Substitutions in a minibinder against the Capnocytophaga major tail protein

The starting design was a 78-residue minibinder that lay along the edge of a strand in the major tail protein of Capnocytophaga. Every structure, gain, loss and neutral effect described here is a computational estimate, not a measurement.

Target sequence (possibly a single domain): MAKEIRTFGLKALRFGAVKEDGTAPKTSEMEELVRTKRDTCKISEDETQTTPLYCDQEDDPIEIFKGEKGEKTIEVDTFDYNPETLKKLKGGTVTQIEEDSQQLKVWSESTTGEDIYKSVELETRTGVKFRFPKCLVLAKLDAEFKREEVLLLRLKIKPVSPANGKPAVLIVSKAE

Starting binder: HAPPPPFPPPPPPDPDGYDLRLVFPLDPDRPPYNRPYFELYDPETGRWYRFYLGDPDPDFRRFFRRLFDRYYRYRYRR

A model of the two together, with the target as the first chain:
Amino acid sequence: MAKEIRTFGLKALRFGAVKEDGTAPKTSEMEELVRTKRDTCKISEDETQTTPLYCDQEDDPIEIFKGEKGEKTIEVDTFDYNPETLKKLKGGTVTQIEEDSQQLKVWSESTTGEDIYKSVELETRTGVKFRFPKCLVLAKLDAEFKREEVLLLRLKIKPVSPANGKPAVLIVSKAE
Amino acid sequence: HAPPPPFPPPPPPDPDGYDLRLVFPLDPDRPPYNRPYFELYDPETGRWYRFYLGDPDPDFRRFFRRLFDRYYRYRYRR
Repeated sequence: MAKEIRTFGLKALRFGAVKEDGTAPKTSEMEELVRTKRDTCKISEDETQTTPLYCDQEDDPIEIFKGEKGEKTIEVDTFDYNPETLKKLKGGTVTQIEEDSQQLKVWSESTTGEDIYKSVELETRTGVKFRFPKCLVLAKLDAEFKREEVLLLRLKIKPVSPANGKPAVLIVSKAE
Repeated sequence: HAPPPPFPPPPPPDPDGYDLRLVFPLDPDRPPYNRPYFELYDPETGRWYRFYLGDPDPDFRRFFRRLFDRYYRYRYRR
């Protein structure tokens, strides 16, 4: 029964604060994660029924029909590993120090391991928006240590139940 | 060539544990101060190691890769 995933073209991935009423923020209230690595965005779900929703990312959004509850995971990689993004998505601290009259910004990994929750909006290249009002965000720095290496931030995003019994996922139709 | 090390990093909270930093120079016009680098504390040697992305020495890249892998096992073994 392990089940499956769909990869698709990602236009934008956005993060915002988790709202106390359990609703999702508007697109304008979120910050876009830039430099997502092409072909790394995928959604997987554990399910006994199988069939992913029929939507080859072209047609209009379809309704999601719930069969068995399965854990959803959104995975994506980004080249945007600046210190503010690291603190926002991975935690830890950012400090500024001086060395040889130069200012340095230092991100230090957290020793406490506190969980990070964000509201997430995922927009496909076809204009469909998936909104997840509350997600656990797990981030890992990944480097291959090659000569021409660009550091990646690998994200696993796990939707959870938001407050007030609100839906864990919303689909917004493509805007006009 | 590497920039001089910063002021001695503070001791890690657990000297028997690993500690990872990513350092971002704020002077984009002054190599090597214009590229980020890792600083990783290895409790087995009691030393900090500094790695600039794209280091040309393949032996040091492999060494740091192994150290980095040990850090990740330490940090995320639970």

The binder's first strand, with the loop after it, paired with the target's main chain at Gln103, Lys105, Trp107 and Glu109. Binder Phe51, on the third strand, joined the helix residues Arg61, Phe64, Arg65 and Phe68 around target Phe145. Further along the helix, tyrosines hydrogen-bonded to target Lys90 and Glu109. Each mutant was made from, and compared with, the best design so far, called the incumbent.

The first mutant was Phe24 to Ile, and the predicted verdict was an improved binder. On the pairing strand, Phe24 had rested against target Tyr81, Asn82, Pro83, Leu86 and Lys105. Ile kept only Tyr81 and Pro83, along with the backbone bond to Lys105, while binder Leu22 also reached Tyr81. A compact, β-branched side chain suits a strand and may have let its neighbours settle closer. This mutant became the incumbent.

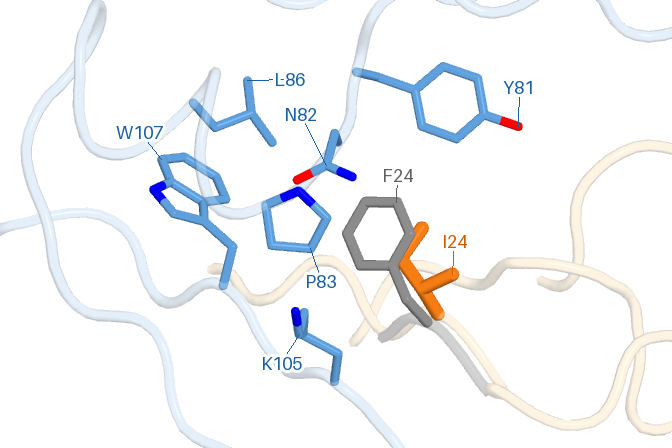
Phe24 to Ile near target Tyr81, Pro83 and Lys105, with the old side chain gray, the new one orange and target residues blue. Only one of the repeated predictions is pictured each time, with dashes for its possible hydrogen bonds; some don't hold up in repeat predictions, and the text doesn't count them.

With Leu20 changed to Gln, interaction with the target was predicted to be strongly disfavoured. Leu20, on the same strand, had offered a backbone bond to target Glu109. Gln kept it, added another hydrogen bond to Glu109 and leaned on target Trp107. These gains do not explain the loss; perhaps leucine's hydrophobic bulk supported the binder's own fold.

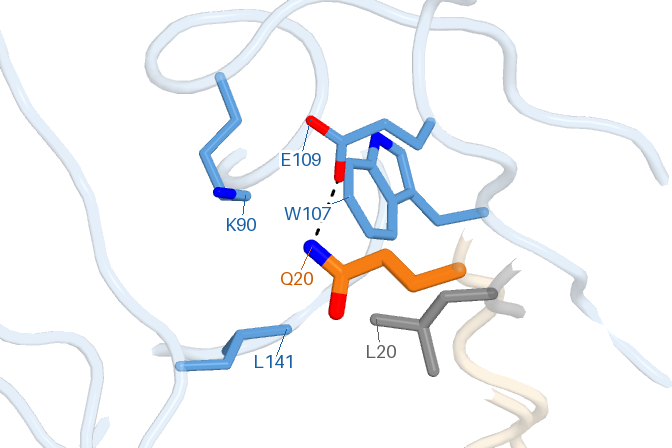
Leu20 to Gln, with target Lys90, Trp107, Glu109 and Leu141.

Next came Phe68 to Ser, which greatly worsened modelled binding. The helix's Phe68 had lain against target Phe145, whereas Ser made no lasting contact. Binder Arg61 also lost its bond to the Phe145 backbone. A small polar group probably left a hole in the hydrophobic cradle around that ring.

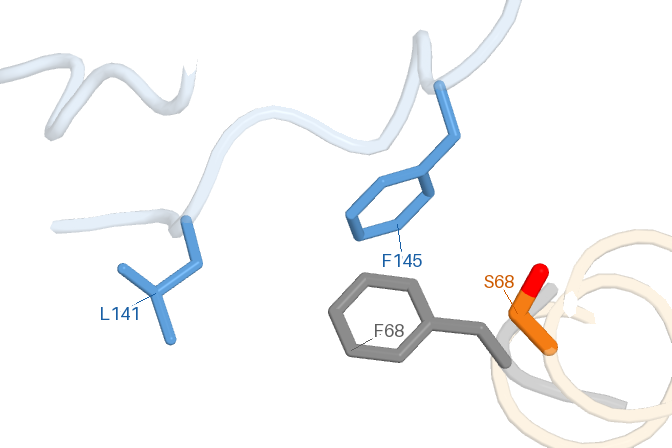
Phe68 to Ser, with target Leu141 and Phe145.

For Arg65 to Tyr, the computed verdict was a severely impaired binder. Arg65, a helical turn from Phe68, had flanked target Phe145, but Tyr only grazed target Ala143. Binder Phe68 traded Phe145 for target Leu141, suggesting that the rigid ring disturbed how the helix sat.

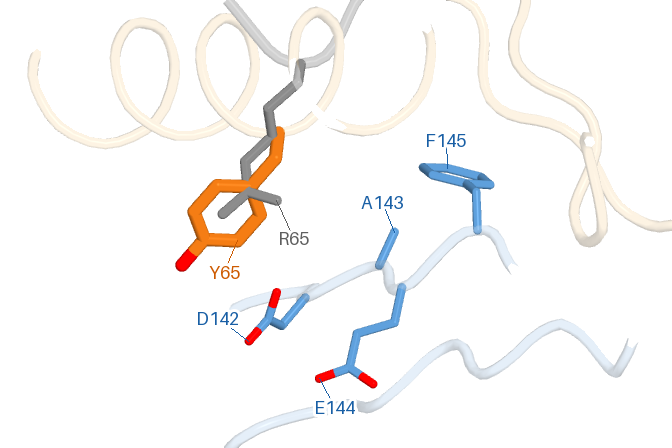
Arg65 to Tyr, with target Asp142 through Phe145.

Under Arg65 to Leu, the interaction was expected to be disfavoured, though less severely. Leu still touched target Phe145, while binder Leu53 lost target Leu151. Hydrophobic contact alone was evidently not enough. Arginine's flexible stem and charged tip may suit a site near the target's acidic Asp142 and Glu144.

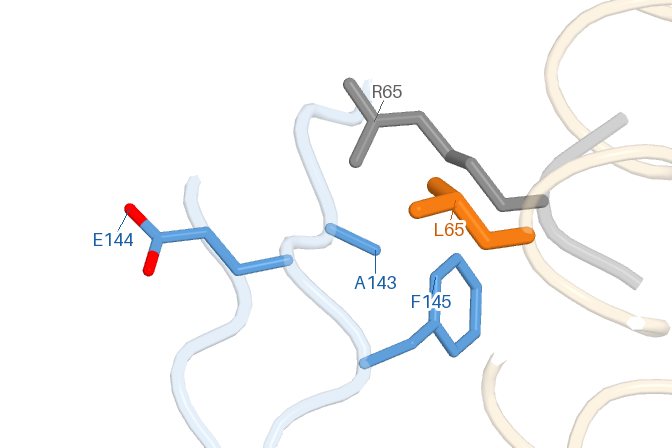
Arg65 to Leu, with target Ala143, Glu144 and Phe145.

Asp27 to Met together with Gly54 to Leu sharply weakened predicted binding. Both sat in binder loops. Met lay against target Gln102, which Asp had only brushed. Gly54 had skimmed target Lys146, Arg147 and Glu149; Leu merely skimmed Glu148, and binder Leu53 and Arg61 lost their packing on that loop. Leucine may fit poorly beside so charged a surface, but neither substitution was tested alone.

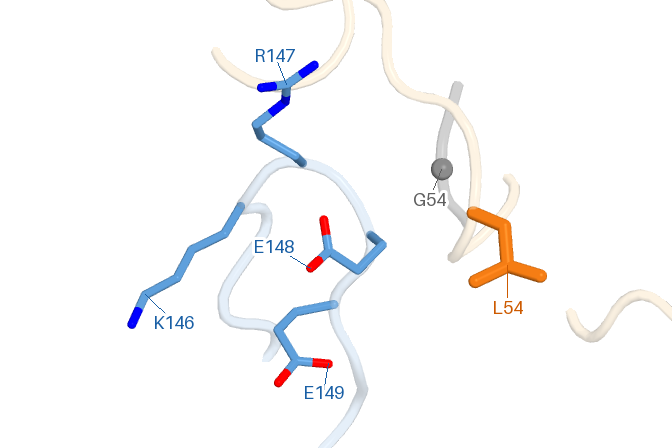
Gly54 to Leu, with target Lys146 through Glu149.

Arg50 to Ile yielded an equivalent binder by prediction. On the third strand, Arg50 had formed a salt bridge with target Glu99, and Ile made no steady contact. Binder Phe7 picked up Glu99, and binder Arg30 gained a bond to target Gln102. The bridge seemed dispensable or readily compensated, and the incumbent stayed.

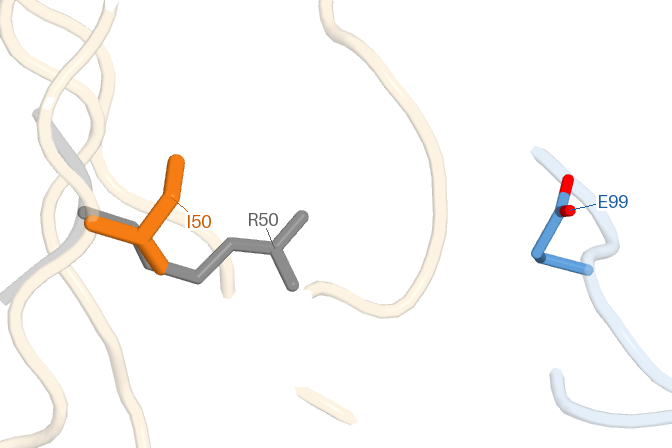
Arg50 to Ile, with target Glu99.

With Gly54 changed to Asn, the modelled interaction was essentially unaffected. Asn settled against target Arg147 and Glu149, which Gly had hardly reached, and binder Arg35 gained a salt bridge to Glu149. Binder Arg61 and Arg75, however, lost bonds to the target backbone. Gains and losses may have cancelled, and Gly was retained.

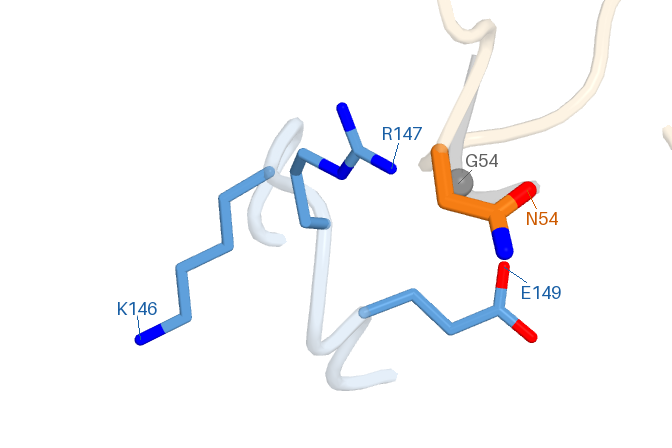
Gly54 to Asn, with target Lys146, Arg147 and Glu149.

Combining Val23 to Pro with Pro36 to Arg made predicted binding far worse. Val23 had covered target Leu104 and Val106, and Pro36, in a loop, had touched target Tyr81. The mutant could not be placed reliably, so its contacts were unknown. Proline lacks an amide hydrogen and could have distorted the pairing strand, though Arg36 may also have contributed.

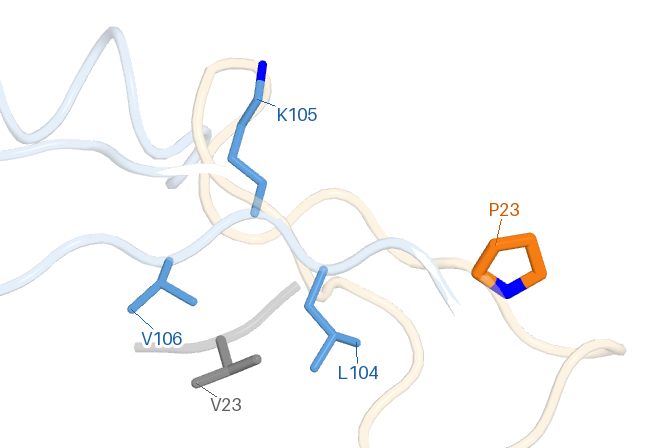
Val23 to Pro, laid onto the earlier design's pose, with target Leu104, Lys105 and Val106.

For Leu20 to Ala with Phe51 to Tyr, the predicted verdict was an impaired binder. Ala kept the backbone bond to target Glu109, and Tyr still met target Phe145. Binder Pro25 lost target Leu104, while other contacts appeared. The contacts gave no clear cause, although a need for leucine's bulk would fit the earlier Gln result.

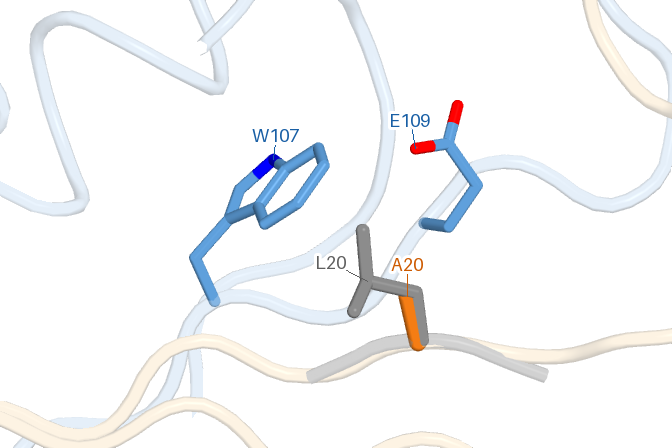
Leu20 to Ala, with target Trp107 and Glu109.

Under Phe51 to Tyr with Phe68 to Trp, interaction was computed to be favoured. Tyr51 held target Phe145 as Phe had, while Trp68 spanned both Phe145 and target Leu141. The broader indole plausibly filled this hydrophobic patch better, consistent with serine's poor showing, but neither substitution was isolated. Both passed into the new incumbent.

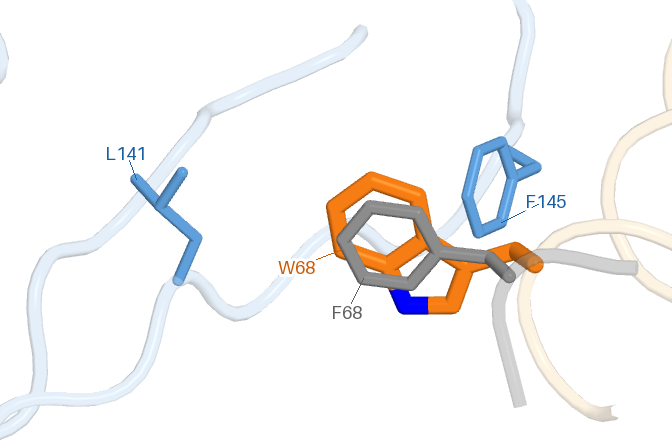
Phe68 to Trp, with target Leu141 and Phe145.

Arg30 to Glu left predicted binding about where it was. In the loop after the pairing strand, Arg30 had hydrogen-bonded to the backbone of target Asp100. Glu found no stable partner, and binder Tyr33 lost target Gln102. Tolerance of a charge reversal suggested that this loop contact mattered little.

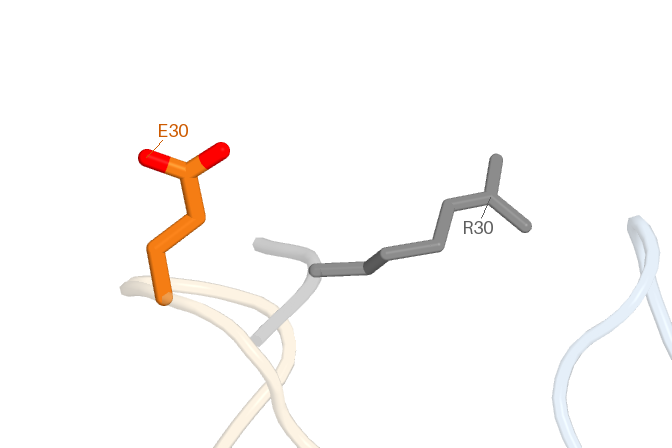
Arg30 to Glu, with the old binder laid onto the new pose and no target residue near enough to draw.

Arg30 to Asn was judged an equivalent binder in the model. The shorter, neutral side chain also gave up the bond to target Asp100 and just brushed target Gln102, which binder Tyr33 again lost. Neither replacement for Arg30 was adopted.

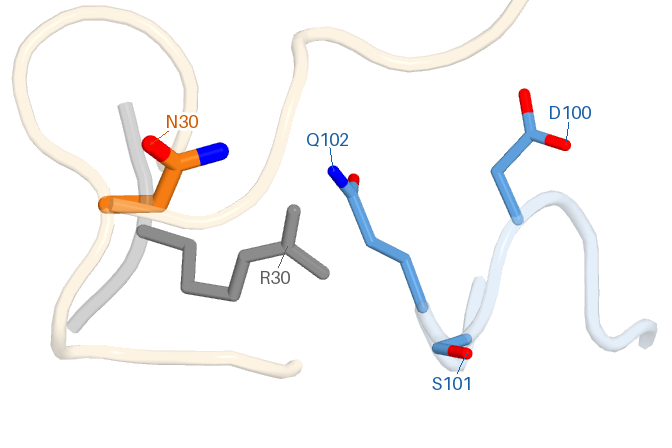
Arg30 to Asn, with target Asp100, Ser101 and Gln102.

With Arg30 to Asn and Arg65 to Phe together, the expected interaction was heavily disfavoured. Asn30 behaved as before, and Phe65 kept contact with target Phe145. Since Asn30 alone had been neutral, Phe65 was the likely cause. The contacts did not show why, but Tyr, Leu and Phe all lacked arginine's charge and flexible reach.

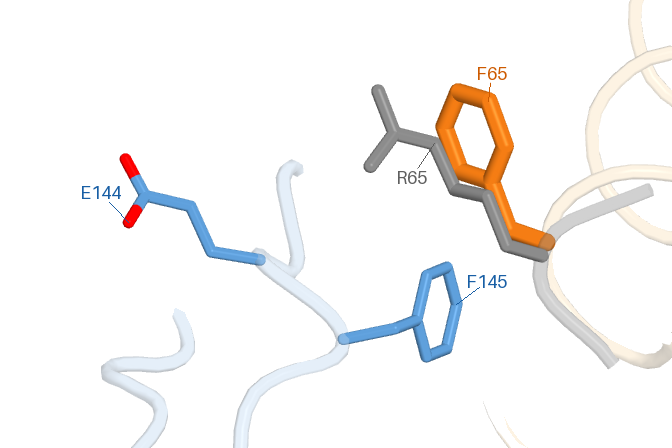
Arg65 to Phe, with target Glu144 and Phe145.

Then came Arg21 to Lys, which strengthened predicted binding. On the pairing strand, Lys kept arginine's packing against target Val106 and Ser108 and added a hydrogen bond to Ser108. Binder Leu20, Gly54 and Tyr76 gained contacts with target Trp107, Arg147 and Lys140 respectively, though binder Tyr33 and Arg75 lost some. The smaller amino tip may have fitted the serine better. This mutant took over as incumbent.

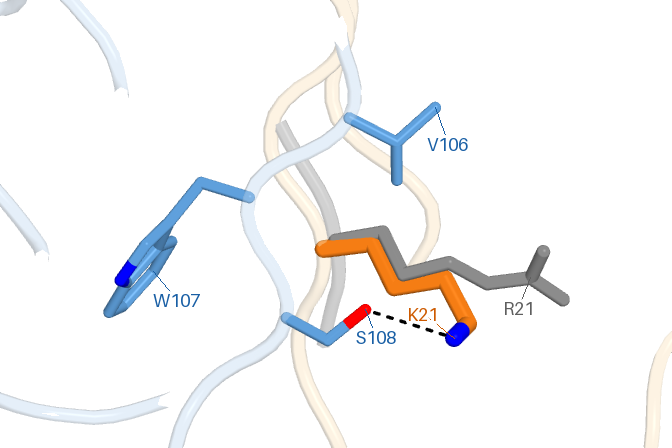
Arg21 to Lys, with target Val106, Trp107 and Ser108.

For Phe7 to Arg, the computed verdict was an equivalent binder. Phe7, in the proline-rich opening loop, had touched target Ile97. Arg held no steady contact, while binder Leu22 gained target Leu86. The ring apparently contributed little, and the incumbent stood.

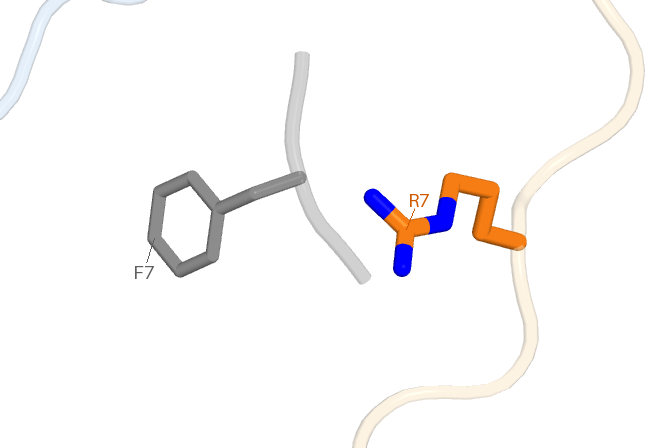
Phe7 to Arg, with the old binder laid onto the new pose and no target residue within drawing range.

Under Phe7 to Arg with Asp27 to Asn, predicted interaction was largely unchanged. This time Arg7 lay on target Ile97 and formed a salt bridge with target Glu99. Asn27 lost the backbone hydrogen bond that Asp had made with target Gln102 and only grazed Gln102 and Gln103. As with Arg50, a bridge to Glu99 brought no evident advantage, and the pair was not kept.

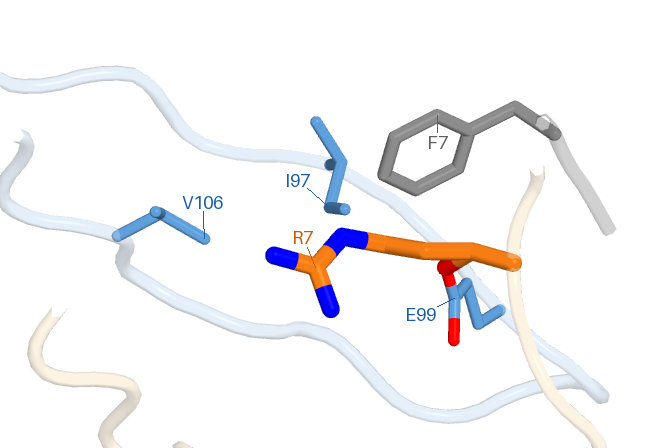
Phe7 to Arg, with the old binder laid onto the new pose, beside target Ile97, Glu99 and Val106.

The best design overall carried Arg21 to Lys, Phe24 to Ile, Phe51 to Tyr and Phe68 to Trp. It was predicted to bind far better than the start, with a confidently modelled interface.

Final binder: HAPPPPFPPPPPPDPDGYDLKLVIPLDPDRPPYNRPYFELYDPETGRWYRYYLGDPDPDFRRFFRRLWDRYYRYRYRR

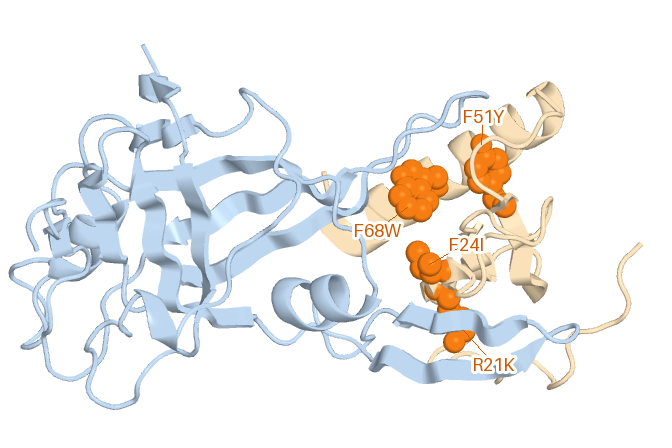
The final complex, with the target pale blue, the binder pale orange and side chains that differ from the start as orange spheres.

The predictions favoured a binder with an unbroken strand paired along target residues 103 to 109. On that strand they preferred Leu20, Lys21 beside target Ser108, Val23 over target Leu104 and Val106, and a compact Ile24 against target Tyr81 and Pro83. They also favoured an aromatic cradle for target Phe145, built from binder Tyr51, Phe64 and Trp68, the last extending to target Leu141, with Arg65 kept alongside. Binder positions 7, 30 and 50 tolerated change, and salt bridges to target Glu99 offered no clear gain. The predictions argued against a small polar residue at binder position 68, aromatic or leucine replacements at 65, and Gln at 20. Ala20, Pro23, Met27, Arg36 and Leu54 were also suspect, though each was seen only in a double mutant.